The target is a type II toxin-antitoxin system RelE/ParE family toxin from Chroococcales.

Target sequence: MTYKVRLTAKANKVYSEADPILKKKIAKCLKLLQETPKNYPQIKALKGEFAGKYRFRVGDYRVIYTVDDSQSQVIVLLIEHRNQAYRQ

Starting binder: MSEELRQELANFISGRKVYARRVGYPPEALRRIAEAERYLKRGISRREFEAMEDAFFDYIDAQ

Structure prediction before any mutation:
């Protein structure tokens, strides 16, 4: 089963402005999310106030997203440096 | 080892197996899965778990 991956404007801005090395790593992440959005080494289900969201670790960055199984859709909400992402 | 850490380790092992299947079960990936499964039985500290995670991410990135 393949998911459609969509980015919010905020996430897309970070992706589009990333240097070539980071951009390539994020593109790999987005491709993996199409196939296995919940179960891969870099994926963690978040807890607490971020319950219902997932994080994919991309180097020093974190890709924060939701998975809608009913619509086979992944929405990438944020792409942020680990110092800023869900620090608690 | 806390129950939360145990669950995180179990989830990480599951993810490593998905990775291994996608790349054709290379011996090094299988060895790292076996290592993690041994920690599930005997325990691991949070610091040791995070170091093991980082090592696996480095391994994946090098492929």
């Amino acid at each position: 089963m393949t998911y459609k991956v969509r980015l919010t404007a905020k996430a897309n801005k970070v992706y589009s402005e990333a240097d070539p090395i980071l951009k390539k790593k994020i593109a790999k992440c987005l491709k993996l999310l199409q196939e296995t959005p919940k179960n891969y080494p870099q994926i963690k289900a978040l807890k607490g106030e971020f319950a219902g969201k997932y994080r994919f670790r991309v180097g020093d960055y974190r890709v924060i997203y939701t998975v809608d199984d009913s619509q086979s859709q992944v929405i990438v909400l944020l792409i942020e440096h680990r110092n800023q992402a869900y620090r608690q | 080892m806390s129950e939360e850490l145990r669950q995180e380790l179990a989830n990480f092992i599951s993810g490593r197996k998905v990775y291994a299947r996608r790349v054709g079960y290379p011996p090094e990936a299988l060895r790292r899965i076996a290592e993690a499964e041994r920690y599930l039985k005997r325990g691991i500290s949070r610091r040791e778990f995070e170091a093991m995670e980082d090592a696996f991410f480095d391994y994946i990135d090098a492929q």

All structures and binding effects here are predictions from computer-modelled interfaces, not measurements.

## Trial 1

Each trial mutates the parent, the best binder so far. Binder G15, in helix 1, hydrogen-bonds through its backbone to target N39, while F57, in helix 3, rests against target P41 and R57. What does G15→S/F57→Q do?

Result: Predicted affinity falls, and the parent stays. The variant has no reliable placement on the target. Losing the aromatic ring may matter, but the mutations cannot be judged separately.

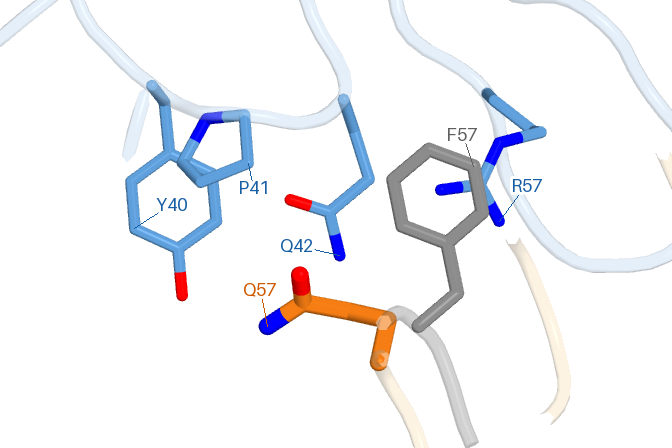
Binder F57→Q near target P41, Q42 and R57, with the old side chain gray, the new one orange and target residues blue. Only one of the repeated predictions is pictured each time, with dashes for its possible hydrogen bonds; the text follows the consensus of the predictions, so the two can differ.

## Trial 2

Binder G15 bonds to target N39, Y19 lies against target Y40 and P41, and I60 also touches P41. How does G15→I/Y19→F/I60→Q fare?

Result: It underperforms in silico and is dropped, its binding mode uncertain. Isoleucine could crowd the target loop, or glutamine could be too polar for the proline ring.

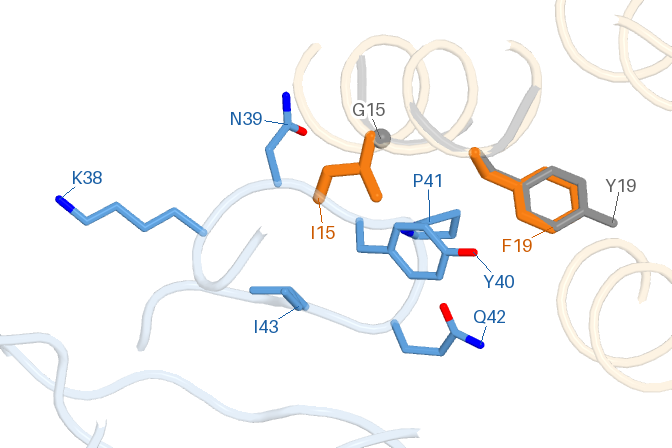
G15→I/Y19→F, overlaid on the parent's pose, near target N39, Y40 and P41.

## Trial 3

In helix 3, binder D54 forms a salt bridge with target R57, while F56 and I60 cover target P41. What follows from D54→N/F56→I/I60→V?

Result: Predicted affinity drops, so the parent is kept. No clear pose emerges, perhaps because a charge and some hydrophobic bulk go together.

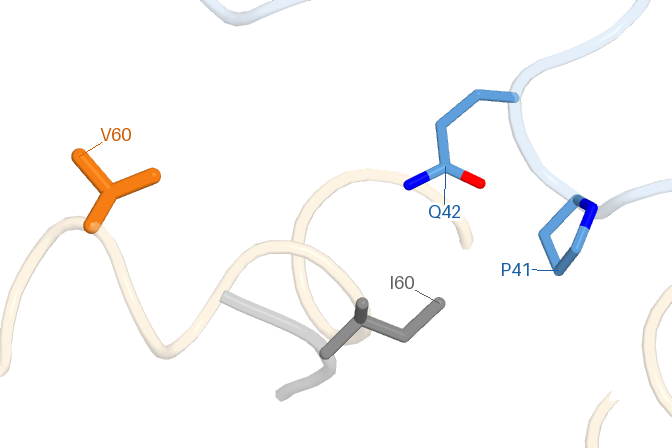
I60→V, overlaid on the parent's pose, near target P41 and Q42.

## Trial 4

Binder S14 hydrogen-bonds to target N39, and V18 sits against target N39 and Y40. How does the target take S14→I/V18→F?

Result: The variant underperforms in silico and is set aside without a dependable pose. Isoleucine lacks serine's hydrogen-bonding hydroxyl, and phenylalanine may be too large.

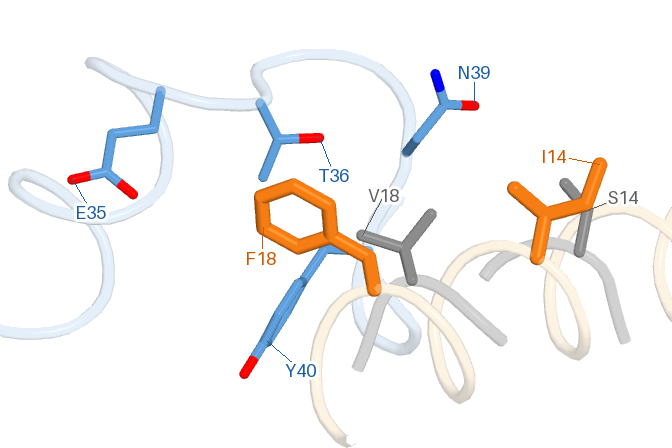
S14→I/V18→F near target T36, N39 and Y40.

## Trial 5

Binder R22 leans on target L32 and Y40 and pairs with target E35, one turn along from V18 and its contact with target N39 and Y40. What about V18→N/R22→W?

Result: Predicted affinity declines, and the parent remains. The complex is poorly defined. Tryptophan cannot form the salt bridge, and asparagine may suit valine's packing site badly.

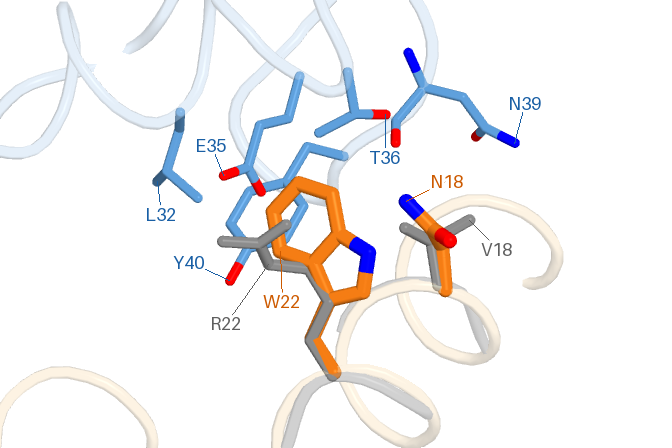
V18→N/R22→W, overlaid on the parent's pose, near target L32, E35 and Y40.

## Trial 6

Binder N11 only grazes target N39. What does N11→Q change?

Result: It outperforms the parent in silico and replaces it. Q11 hydrogen-bonds to target N39, probably because an extra methylene brings the same amide within reach.

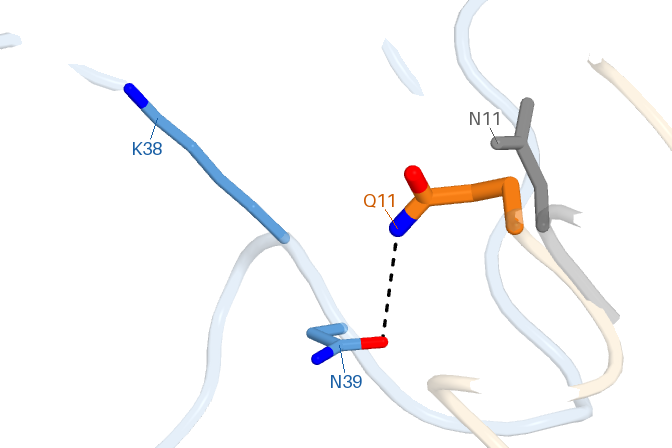
N11→Q near target K38 and N39.

## Trial 7

Binder E8 forms a salt bridge with target K47, and F56 contacts target P41. How does E8→D/F56→L compare?

Result: Predicted affinity falls, and neither mutation is kept. The pose is unresolved. Charge and hydrophobicity are preserved, so reduced reach or an altered shape may be responsible.

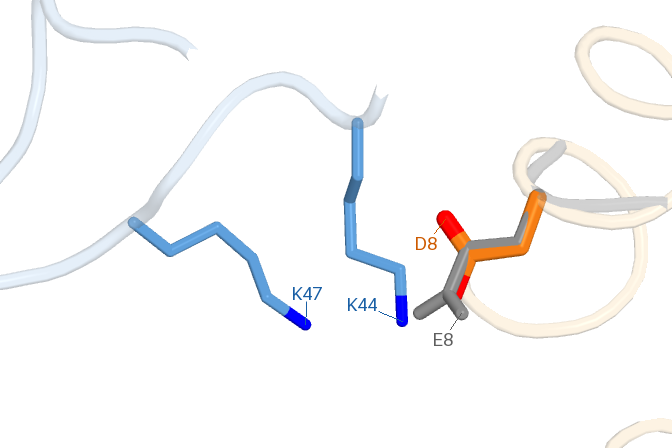
E8→D, overlaid on the parent's pose, near target K44 and K47.

## Trial 8

Binder E4 also pairs with target K47, while V18 nestles against target N39 and Y40. What comes of E4→L/V18→I?

Result: It underperforms by a wide margin in silico and is discarded. With no trustworthy pose, the lost charge and the added bulk both remain suspects.

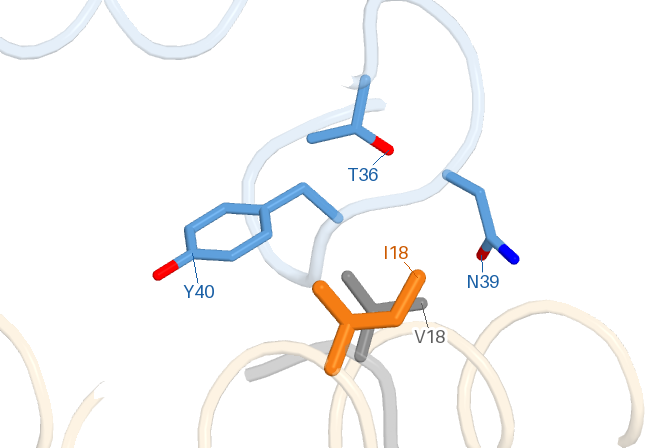
V18→I near target T36, N39 and Y40.

## Trial 9

Binder E8 pairs with target K47, and Q11 bonds to target N39. Where does E8→Q/Q11→N lead?

Result: Predicted affinity falls sharply, leaving the parent in place. The variant finds no convincing pose. It undoes the gain from trial 6, and neutralizing E8 may add to the cost.

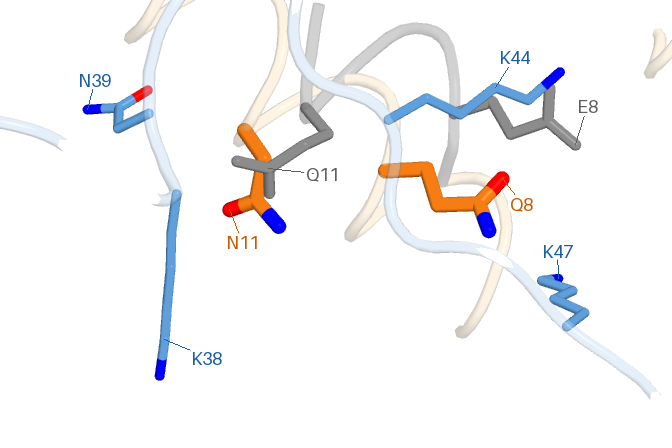
E8→Q/Q11→N near target N39 and K47.

## Trial 10

Binder E4 pairs with target K47, V18 touches target N39 and Y40, and F57 lies across target P41, Q42 and R57. What is the effect of E4→H/V18→S/F57→Q?

Result: The variant heavily underperforms in silico and is dropped. Its placement is uncertain, plausibly because both helices give up nonpolar surface as an acid is removed.

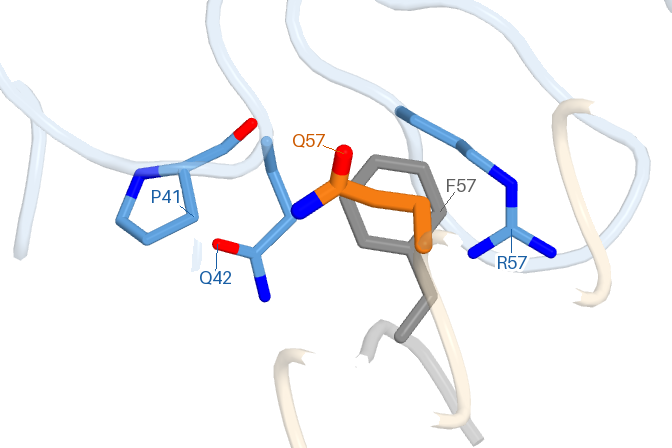
F57→Q near target P41, Q42 and R57.

## Trial 11

Binder G15 meets target N39 through its backbone, F56 touches target P41, and F57 spans target P41, Q42 and R57. How does G15→S/F56→M/F57→N do?

Result: Predicted affinity rises, making this the new parent. S15 keeps the backbone bond and now fits against target N39, Y40 and P41, while M56 and N57 make little contact. Binder R16 reaches target P41, and D61 takes over from D54 at target R57. Binder E8 loses target K47, and F12 loses P41.

Serine may fill a gap left by glycine. Yet it also appeared in trial 1, so the benefit seems to depend on the surrounding residues.

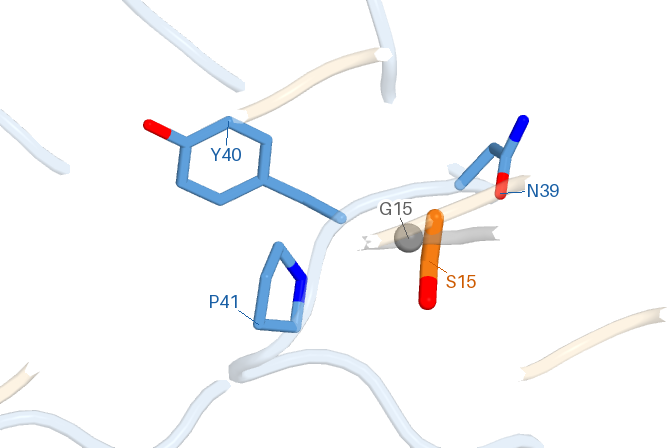
G15→S near target N39, Y40 and P41.

## Trial 12

Binder E4 pairs with target K47 and D61 with target R57. Binder R22 bridges to target E35 while touching L32 and Y40. What happens with E4→L/R22→Q/D61→E?

Result: It underperforms in silico, so the parent stands. E61 retains its salt bridge and Q22 its packing, but the links to target E35 and K47 disappear. Those lost charge pairs are the likely cost.

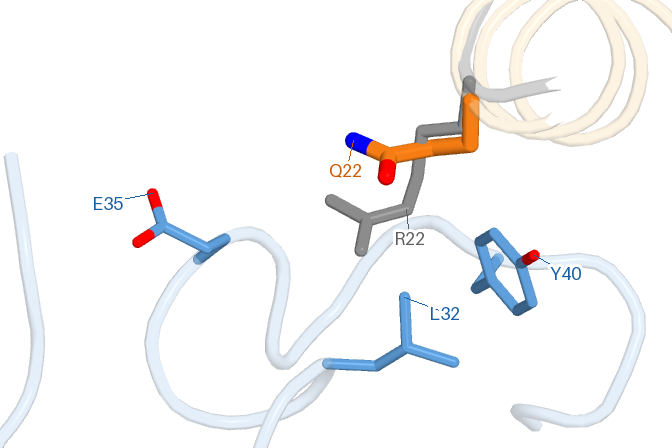
R22→Q near target L32, E35 and Y40.

## Trial 13

Binder R16 rests on target P41, and N57 just brushes target R57. How does R16→P/N57→Y turn out?

Result: Predicted affinity plunges, and the variant is rejected with no credible pose. Proline lacks the backbone NH that a helix needs and may distort helix 1, though tyrosine could contribute too.

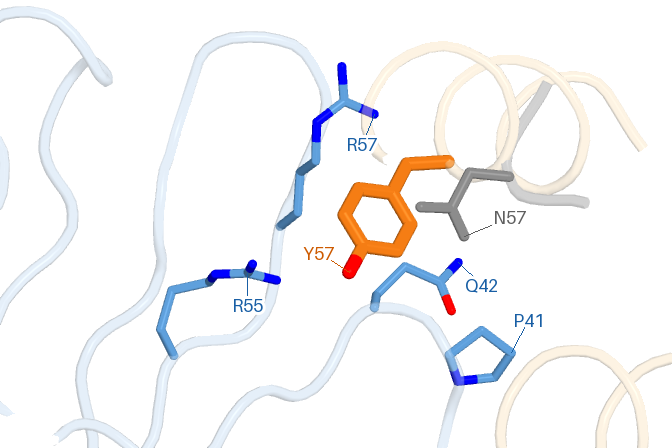
N57→Y near target P41, Q42 and R57.

## Trial 14

Binder S15 sits against target N39, Y40 and P41, while R22 contacts target L32, E35 and Y40. What does S15→W/R22→I bring?

Result: It underperforms severely in silico and is not kept. No pose is well supported. Tryptophan probably overfills the space at 15, and isoleucine cannot pair with target E35.

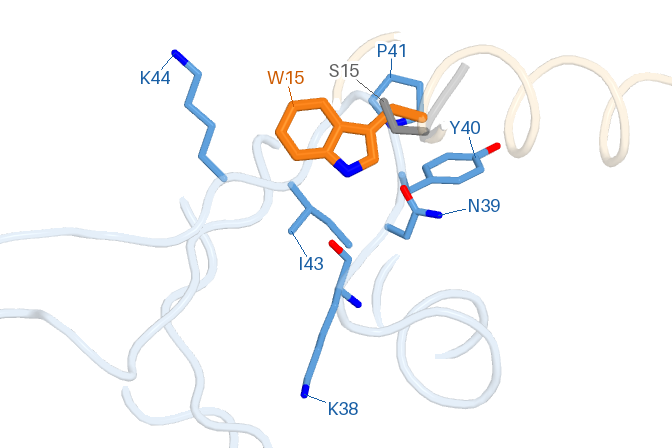
S15→W, overlaid on the parent's pose, near target N39, Y40 and P41.

## Trial 15

Neither binder V23, in helix 1, nor D58, in helix 3, touches the target consistently. Does V23→N/D58→N matter?

Result: Predicted affinity rises, and both mutations carry forward. N23 hydrogen-bonds to target Y40, binder R22 stops leaning on that ring, and N58 still has no lasting contact. The new bond is a plausible cause, although it is not tested alone.

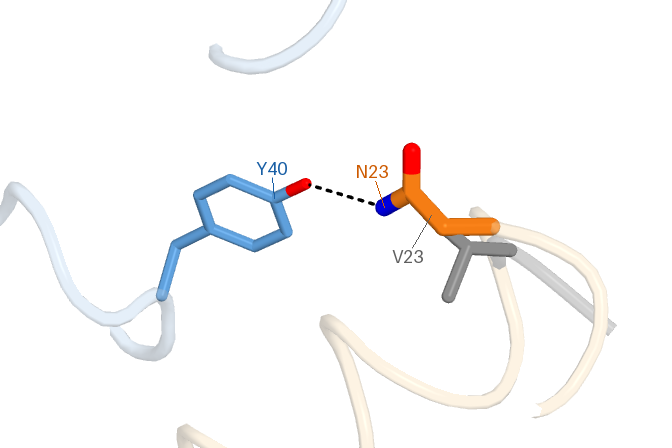
V23→N near target Y40.

## Trial 16

Binder S14 hydrogen-bonds to target N39. What does S14→Q do there?

Result: Predicted affinity falls steeply, so serine stays. Q14 hardly reaches target N39, binder Q11 loses its bond to that residue, and S15 slips off target P41. The longer side chain appears to unsettle its neighbors, so the extra length that suited position 11 does not transfer here.

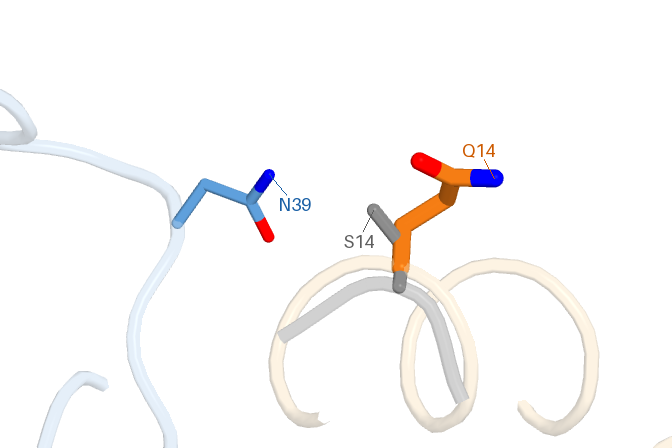
S14→Q near target N39.

## Trial 17

Binder R16 lies against target P41, while binder R47, in helix 3, has no consistent contact. How does R16→M/R47→A perform?

Result: It greatly outperforms the parent in silico and succeeds it. M16 only skims target P41, and A47 stays clear of the target. Elsewhere, binder F12 returns to P41, E4 and E53 form salt bridges with target K47 and K44 respectively, and D61 lets go of target R57.

The mutated residues' own contacts do not explain the gain. Removing positive charge may ease the approach to a lysine- and arginine-rich surface.

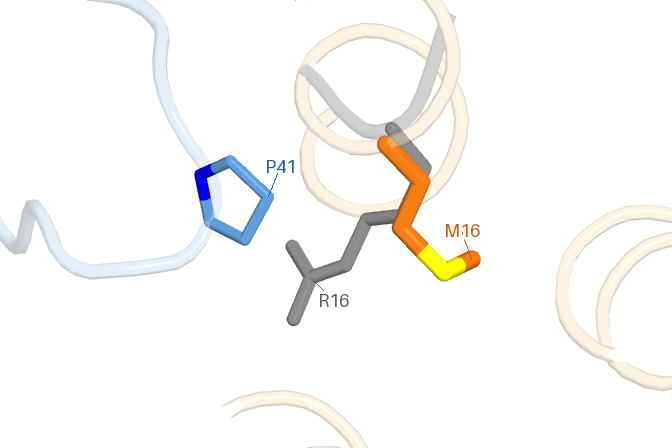
R16→M near target P41.

## Trial 18

Binder F12 covers target P41, and D61 now pairs with target K25. What about F12→H/D61→Q?

Result: Predicted affinity drops substantially, and the parent is retained. The pose becomes uncertain, perhaps because histidine is a more polar partner for proline and glutamine cannot form the salt bridge.

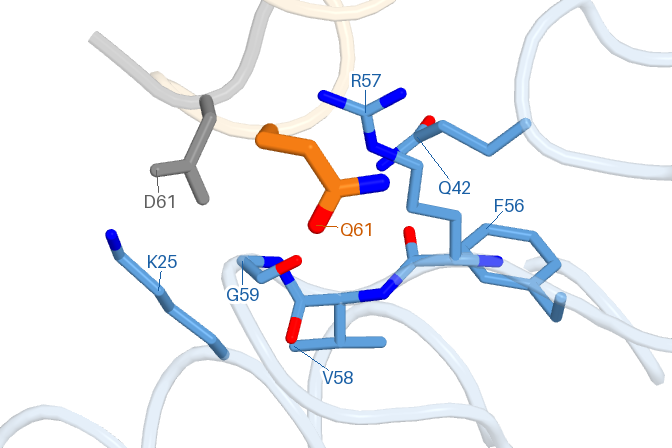
D61→Q, overlaid on the parent's pose, near target K25, Q42 and R57.

## What the target favors

The best design comes from trial 17 and carries N11→Q/G15→S/R16→M/V23→N/R47→A/F56→M/F57→N/D58→N. It far outperforms the starting binder in silico, with a confidently modelled interface.

Final binder: MSEELRQELAQFISSMKVYARRNGYPPEALRRIAEAERYLKRGISRAEFEAMEDAMNNYIDAQ

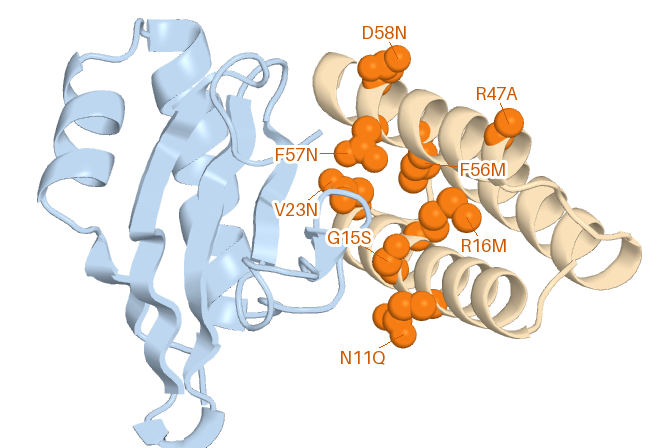
The final complex, with the target pale blue, the binder pale orange and side chains that differ from the start as orange spheres.

The predictions favor a close fit around the target's N39–Y40–P41 loop. Target N39 takes hydrogen bonds from a long amide at binder 11, a small serine at 14 and the backbone of serine 15. Target Y40 is met by binder V18, Y19 and the amide of N23. Target P41 suits largely nonpolar cover from binder F12, Y19, M56 and I60. In the final model, binder N57 also bonds to the backbone of P41, and N58 to target R57.

Around this core, the models favor complementary charges. Binder E4, E53, D54 and D61 pair with target K47, K44, R57 and K25 respectively, and binder R22 pairs with target E35.

They disfavor larger residues at binder 14, bulk at 15, proline within helix 1, replacing V18 and removing these charge pairs. Spare arginines may also be a liability. Only the preferences at 11 and 14 rest on single mutations, and the others are inferred from combinations.